The target is a bacterial glutathione S-transferase.

Target sequence: MIELIYFDFNFWRADILRLCLSLGGIPFKYKRLARNSWPKEKKNFPFGQLPVLVIDNQMYAHTHTLARYCAKKSVLYDTNERKSLIIDQVLDWANEITNLVAPSIRAAMREKNLEKSKKLREEFVKNDLLNWFTYLEDLLNKSSKNKKFFTDNFSIADITAWRVIYWFTSGRLDMVEKSFIDKLPVLKKYYQGINNYDPLIRLKEFREITST

Starting minibinder sequence: SQDELTKRSKALRKIIDAGAEILKKIAESGEPDSEKNIKIADAANKTIKIAAEPYLEVLALMPEYADIYYND

Modelled complex:
């Protein structure tokens, strides 16, 4: 039995794992750790971070590592080495754009310096936001004939790209206008297609994620 | 929780709106521009100080921010 442990809120890191496992029909427990308990519990987890998978009483960490494991289990990865490079690039892209927005969030929430946070967010929006989503669109154009899925087959790459686009188009990140996606028509059409992909949108997890 | 996020977001909005009204009154005054600029900067700083903790409380409840805070 696989146990997925994450915080008690929805975010791309655990959402891609649980969507992937559910699509593959893989049974798992989903433990929502109370965020207020985290400072006390952090030391008990590998690398002091979530999500983790518990498999046969062993803890495994890091989102990309866990995403590859879940995707192999669910047959949402690929044994073709060129297609697996494409999938891993999308997984790495997700972590990189998260790391690019993170300094502005840390300035606000850890440093309690809202002026620094605003400046860093302005720089992210000016220099990184459109460029990094353009890189994702360029990858889709290069790697996909049908422009529906990164490897022409639905994979963990599509779950990941969809979920991160959902985050940045939420309207809930200060200074990030959801209209930025209008400058990327291929990626926008791709995103709309994933939002209508029946196997995904029928999942209870998808409905839970998109109803909040 | 979503209800708690909504409640705290409304409280934050009231603080920001009150600050904006103060700035509007200063801007509409008949005082010289140099006096207005000093008063606007002071009022904006006061609003930022008052709003800071309520804003951080909102961010800690938002899924779009929380992972980066807690996983740090």
């Amino acid at each position: 039995m696989i146990e997925l442990i994450y915080f008690d809120f929805n975010f791309w890191r655990a959402d891609i794992l649980r969507l992937c496992l559910s699509l593959g029909g893989i049974p798992f427990k989903y433990k929502r750790l109370a965020r207020n308990s985290w400072p006390k519990e952090k030391k008990n987890f590998p690398f002091g971070q979530l999500p983790v998978l518990v498999i046969d009483n062993q803890m495994y960490a890091h989102t990309h590592t866990l995403a590859r494991y879940c995707a192999k289990k669910s047959v949402l990865y690929d044994t073709n080495e060129r297609k697996s490079l494409i999938i891993d690039q999308v997984l790495d892209w997700a972590n990189e754009i998260t790391n690019l927005v993170a300094p502005s969030i840390r300035a606000a929430m850890r440093e309690k310096n809202l002026e620094k946070s605003k400046k860093l967010r302005e720089e992210f929006v000016k220099n990184d936001l459109l460029n990094w989503f353009t890189y994702l669109e360029d990858l889709l154009n290069k790697s996909s004939k049908n422009k529906k899925f990164f490897t022409d087959n639905f994979s963990i790459a599509d779950i990941t790209a969809w979920r991160v686009i959902y985050w940045f188009t939420s309207g809930r990140l200060d200074m990030v206008e959801k209209s930025f996606i209008d400058k990327l028509p291929v990626l926008k059409k791709y995103y709309q297609g994933i939002n209508n992909y029946d196997p995904l949108i029928r999942l209870k997890e998808f409905r839970e994620i998109t109803s909040t | 929780s979503q209800d708690e996020l909504t409640k705290r977001s409304k409280a934050l909005r009231k603080i920001i709106d009150a600050g904006a009204e103060i700035l509007k009154k200063i801007a509409e005054s008949g005082e010289p521009d140099s006096e207005k600029n000093i008063k606007i900067a002071d009022a904006a700083n006061k609003t930022i100080k008052i709003a800071a903790e309520p804003y951080l409380e909102v961010l800690a409840l938002m899924p779009e921010y929380a992972d980066i805070y807690y996983n740090d």

None of these binders has been made or assayed, so every structure and every effect on binding is a prediction.

Q: What do Y65Q and D67P do to the starting binder?

A: Predicted affinity falls sharply. Binder Y65 normally lies against target I105, M109 and L173 and hydrogen-bonds to R121, while binder D67 forms a salt bridge with target R13. The new design has no reliable placement, but glutamine removes a ring, and proline removes a charge and may distort the third helix. The start remains the template, meaning the best design so far, from which each new one is made.

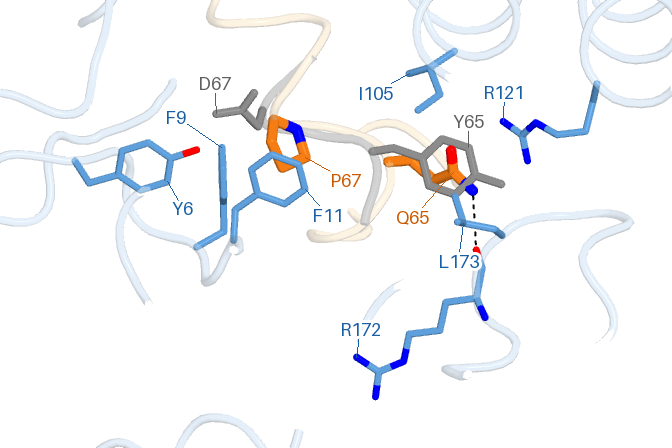
Y65Q and D67P near target F9, F11, I105 and R121, with old side chains gray, new ones orange and target residues blue. In every panel, a dashed line is a polar contact in that particular model; only those that persist from model to model count as bonds in the text.

Q: How does the template respond to M62W and Y69W?

A: Predicted affinity is about unchanged, and neither substitution is kept. Each tryptophan inherits its predecessor's partners: target R172 for position 62, and target M109 and R110 for position 69. Binder W69 adds a backbone hydrogen bond to target R110, but those to target R35 and W167 disappear elsewhere, so gains and losses may cancel.

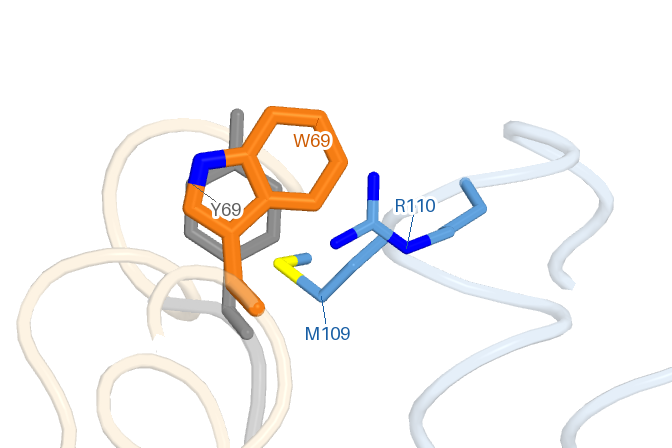
Y69W beside target M109 and R110.

Q: What is the effect of D67N with D72Y?

A: The design ranks worse. Binder N67 keeps the hydrogen bond to target Y6 but loses the salt bridge to R13. At the binder's tail, Y72 gives up the salt bridges to target R106 and R110. These arginines probably favor negatively charged partners.

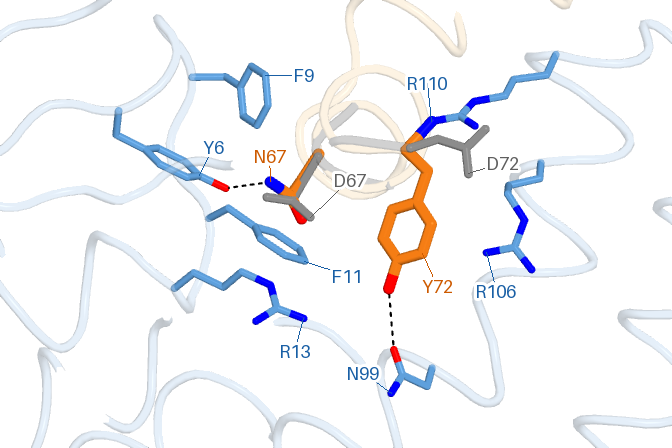
D67N and D72Y with target Y6, R13, R106 and R110.

Q: What happens with Y69W and Y70E?

A: Predicted affinity rises, and this design becomes the template. Binder E70 retains the tyrosine's contacts with target F7, R35 and W38 and adds a salt bridge to R35. Binder W69 gains a backbone hydrogen bond to target R110, and the binder's first helix now reaches target R172, D174 and T212. The new charge pair is a plausible cause, although neither substitution is tried alone.

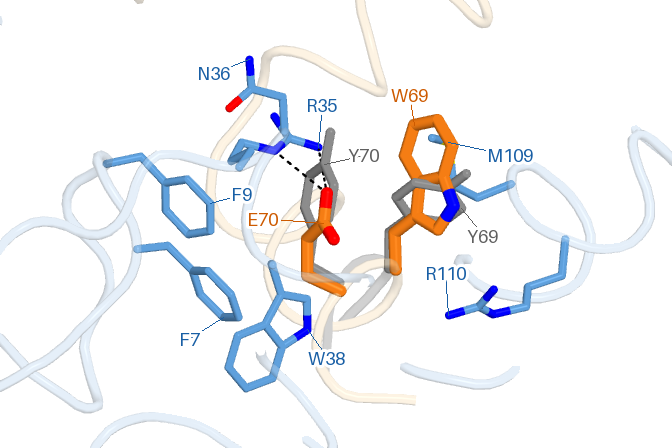
Y70E and Y69W among target F7, R35, W38, M109 and R110.

Q: How do K10S and D72P fare?

A: The predicted effect is strongly negative, and no dependable complex emerges. Binder K10 only grazes target G171 and D174, whereas binder D72 pairs with target R106 and R110. Losing that acidic side chain seems the likelier problem.

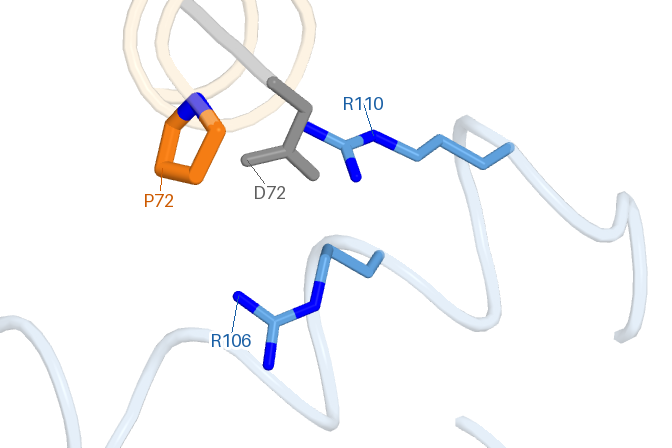
D72P next to target R106 and R110.

Q: What comes of D67E together with I68L?

A: Predicted affinity decreases. Binder E67 keeps the aspartate's partners, and L68 still meets target A102 and I105 while adding T98. Elsewhere, some packing against target N10 and W38 is lost, but these modest shifts do not clearly explain the result.

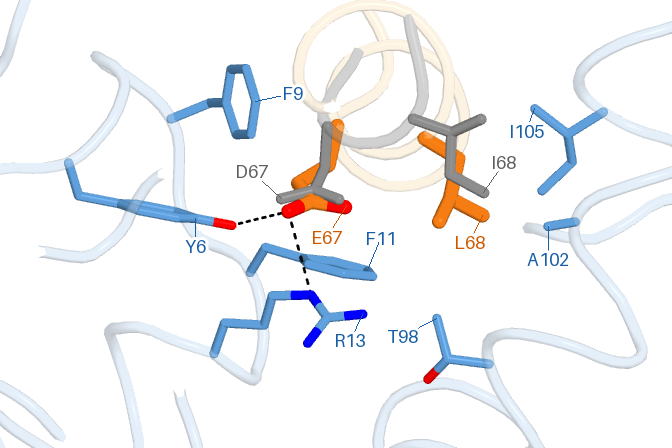
D67E and I68L with target Y6, R13, T98, A102 and I105.

Q: Where does a design with E64D and E70V rank?

A: It ranks far worse than the template. Binder V70 cannot form the salt bridge to target R35, and the first helix loses its contacts with target R172, D174 and T212. The shorter binder D64 leaves target F11 and L173 and pairs with R172, a new salt bridge that apparently cannot make up for the losses.

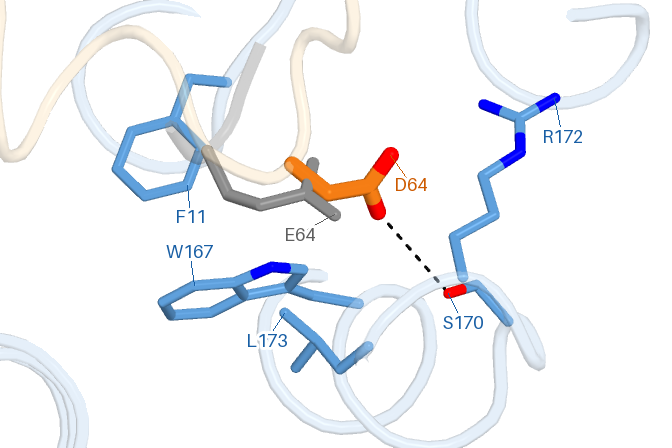
E64D near target F11, W167, R172 and L173.

Q: What does combining D67E and E70L do?

A: The pair is computed to be highly unfavorable. Binder E67 preserves the existing contacts. Binder L70 settles against target F7, F9 and W38 but no longer engages R35, and the first-helix contacts vanish again. As with valine, hydrophobic packing seems a poor replacement for the charge pair.

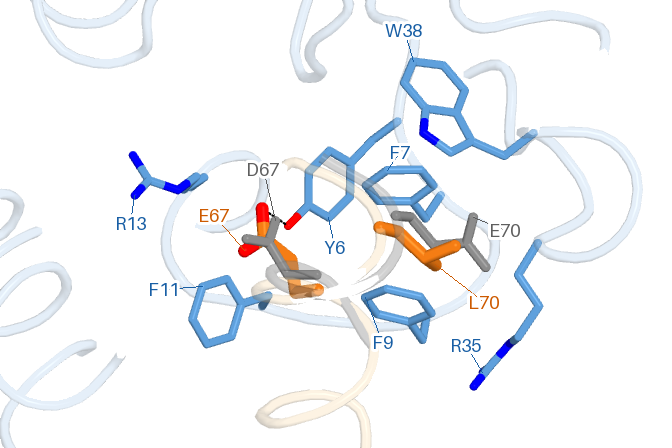
D67E and E70L with target F7, F9, R13, R35 and W38.

Q: How do K10R and N71L affect the design?

A: Predicted affinity falls steeply. Binder N71 fits against target F7 and Q49 and hydrogen-bonds to the backbone of L50. Leucine's side chain cannot make that bond and hardly reaches the target, and the neighboring binder D72 loses target R106. These losses probably outweigh the new hydrogen bond from binder R10 to the backbone of target G171.

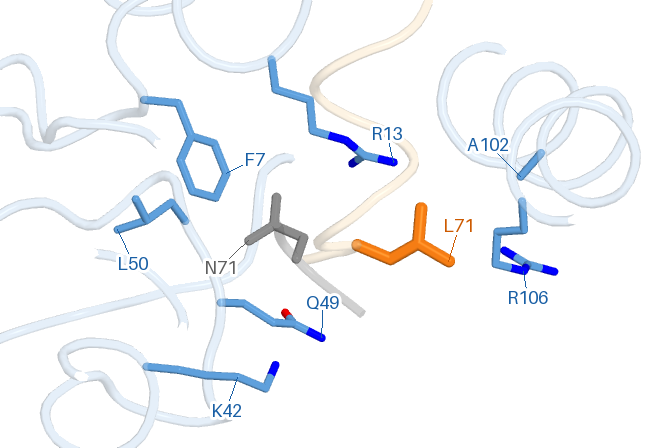
N71L beside target F7, K42, Q49 and L50.

Q: What follows from L56V and A66D?

A: Predicted affinity decreases greatly, and the bound arrangement is uncertain. In the template, L56 on the second helix rests on target A108, K112 and L114, and binder A66 sits against target F9. Valine may be too short for the first patch, while aspartate would put a charge against an aromatic ring.

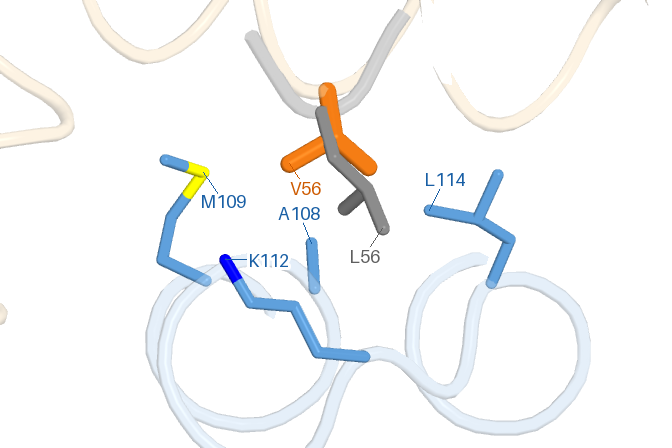
L56V with target A108, M109, K112 and L114.

Q: What happens when the binder carries Y55R and E64K?

A: This design ranks far worse and cannot be placed with confidence. Binder Y55 normally touches target L114 and hydrogen-bonds to D174, while binder E64 lies along target F11, W167 and L173. Removing the ring could be costly, as could bringing a positive charge near target R172.

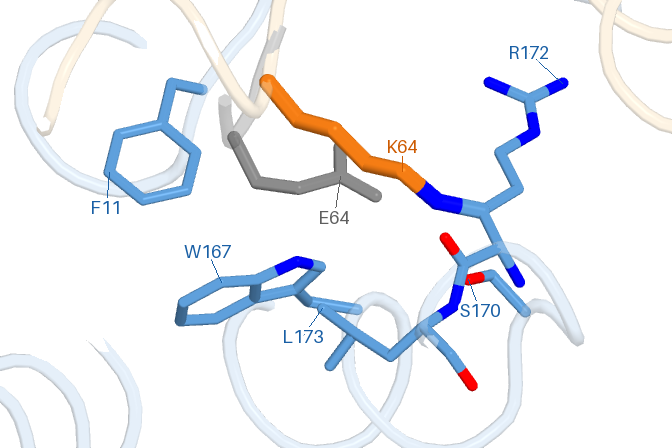
E64K among target F11, W167, R172 and L173.

Q: What is the result of D67E and D72E?

A: The predicted effect is negative. Both longer acids keep their salt bridges, but binder E67 exchanges the hydrogen bond to target Y6 for contact with F7, and the first helix loses contacts. Preserving charge is not enough here, which suggests that side-chain length matters too.

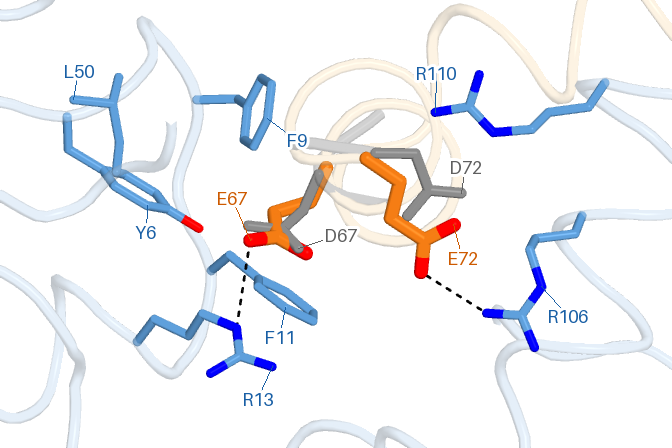
D67E and D72E with target Y6, R13, R106 and R110.

Q: How does E64F fare alongside N71L?

A: The combination is computed to be very unfavorable, and it yields no trustworthy structure of the complex. Leucine again removes the binder amide that bonds to the backbone of target L50. Phenylalanine might also crowd target F11 and W167, but the two effects cannot be separated.

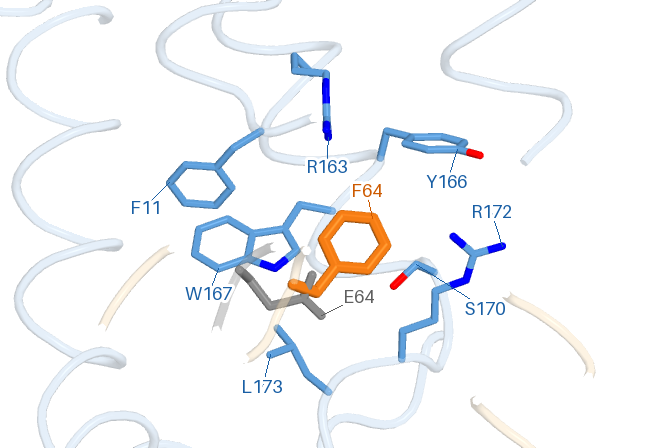
E64F near target F11, W167, R172 and L173.

Q: What do D67E and D72Q change?

A: Predicted affinity falls. Neutral binder Q72 loses the salt bridges to target R106 and R110 and the backbone hydrogen bond to K42, making only a backbone bond to R110. Binder E67 still pairs with target R13, while first-helix contacts are lost. The result fits a preference for aspartate at the tail.

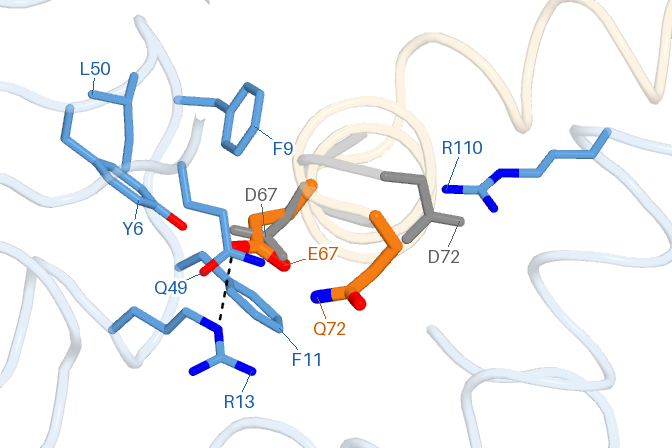
D67E and D72Q beside target Y6, F9, R13 and R110.

Q: How does the template respond to D67E and W69Y?

A: Predicted affinity increases, and both substitutions pass into the template. The restored binder Y69 holds the same contacts with target M109 and R110 as tryptophan. Binder E67 keeps its salt bridge to target R13 and trades the Y6 hydrogen bond for packing against F7. Nearby, binder E64 gains contact with target I105 and a hydrogen bond to W167, so the helix may sit better overall. D67E also appears in several poorer designs, so the credit belongs to the pair.

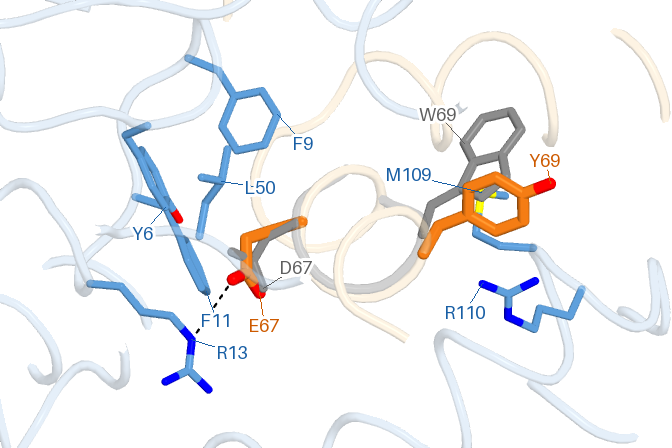
D67E and W69Y with target F9, F11, R13, M109 and R110.

Q: What is the effect of D3E and A18K?

A: The predicted effect is roughly neutral, and the template stays. Both positions are in the binder's first helix. D3 only brushes target T212, and binder E3, A18 and K18 make no lasting contact with the target, which probably explains the tolerance.

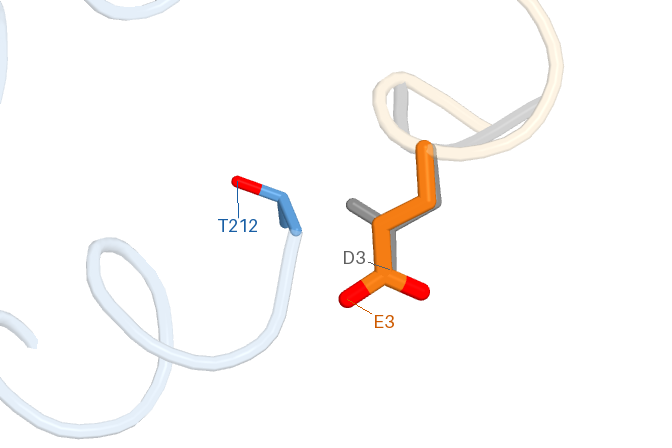
D3E near target T212.

Q: Where do L59F and L61I leave the design?

A: It ranks much worse. Binder L59 nestles against target M109, whereas the bulkier phenylalanine only skims it, and binder E64 loses its contact with target I105 and its hydrogen bond to W167. Position 61 scarcely meets target R35 with either residue. A poor fit at 59 is plausible, although either substitution could disturb the second helix.

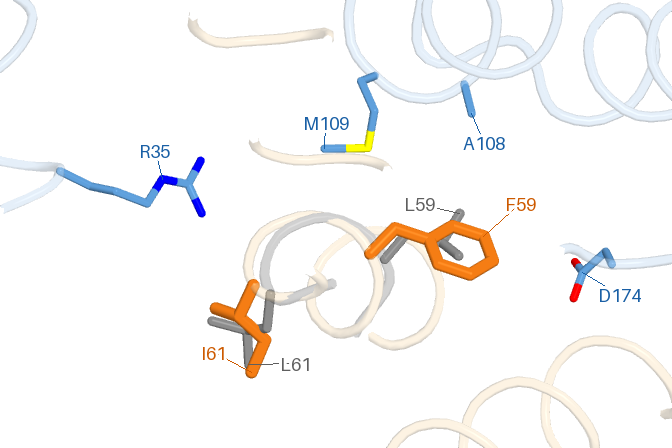
L59F and L61I with target R35, A108, M109 and D174.

Q: What happens with E67Y and N71V?

A: Predicted affinity decreases sharply. Binder Y67 spreads across target F9, F11, T98, I105 and W167 but forfeits the salt bridge to R13. Binder V71 loses the hydrogen bonds to target Q49 and L50. Broader packing apparently cannot replace these polar links.

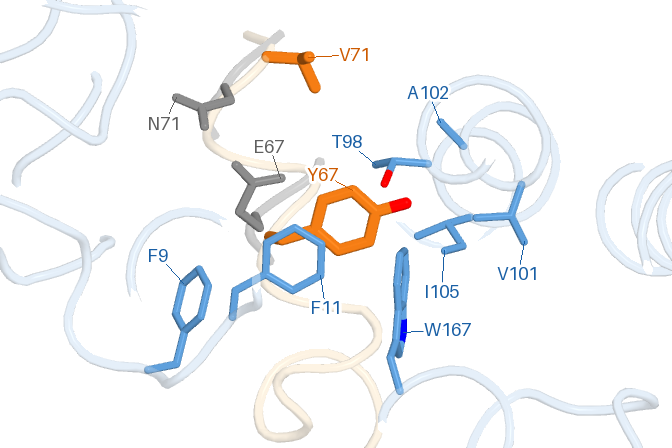
E67Y and N71V with target F9, F11, T98, I105 and W167.

The best design overall is the template produced by D67E and W69Y. Because position 69 returns to tyrosine, it differs from the start only by D67E and Y70E. It ranks far better than the start, and its interface is predicted with confidence.

Final sequence: SQDELTKRSKALRKIIDAGAEILKKIAESGEPDSEKNIKIADAANKTIKIAAEPYLEVLALMPEYAEIYEND

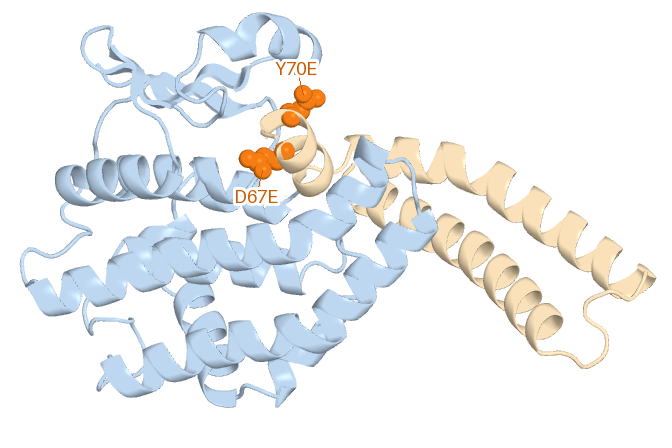
The final complex, with the target pale blue, the binder pale orange and the side chains that differ from the start as orange spheres.

The predictions favor a binder whose third helix and tail present acids to the target's arginines: E67 to target R13, E70 to target R35, and D72 to target R106 and R110. The two glutamates also lie against the target's aromatic residues, F7, F9 and F11 for position 67 and F7 and W38 for position 70. Asparagine is favored at binder position 71, where it bonds to the target's Q49–L50 loop, and glutamate at 64, beside target W167.

Around these polar anchors, the favored binder keeps L56, L59, Y65, I68 and Y69 against the target surface running from A102 to L114, with Y55 bonding to target D174 and a small A66 against target F9. Designs fare worse in the predictions when they neutralize the anchoring acids, lengthen D72, replace E64, put an aliphatic residue at 70 or 71, or place proline at 67 or 72, and extra bulk at 59, 62 or 69 shows no clear benefit. Since every substitution comes with a partner, each of these single-position preferences is an inference.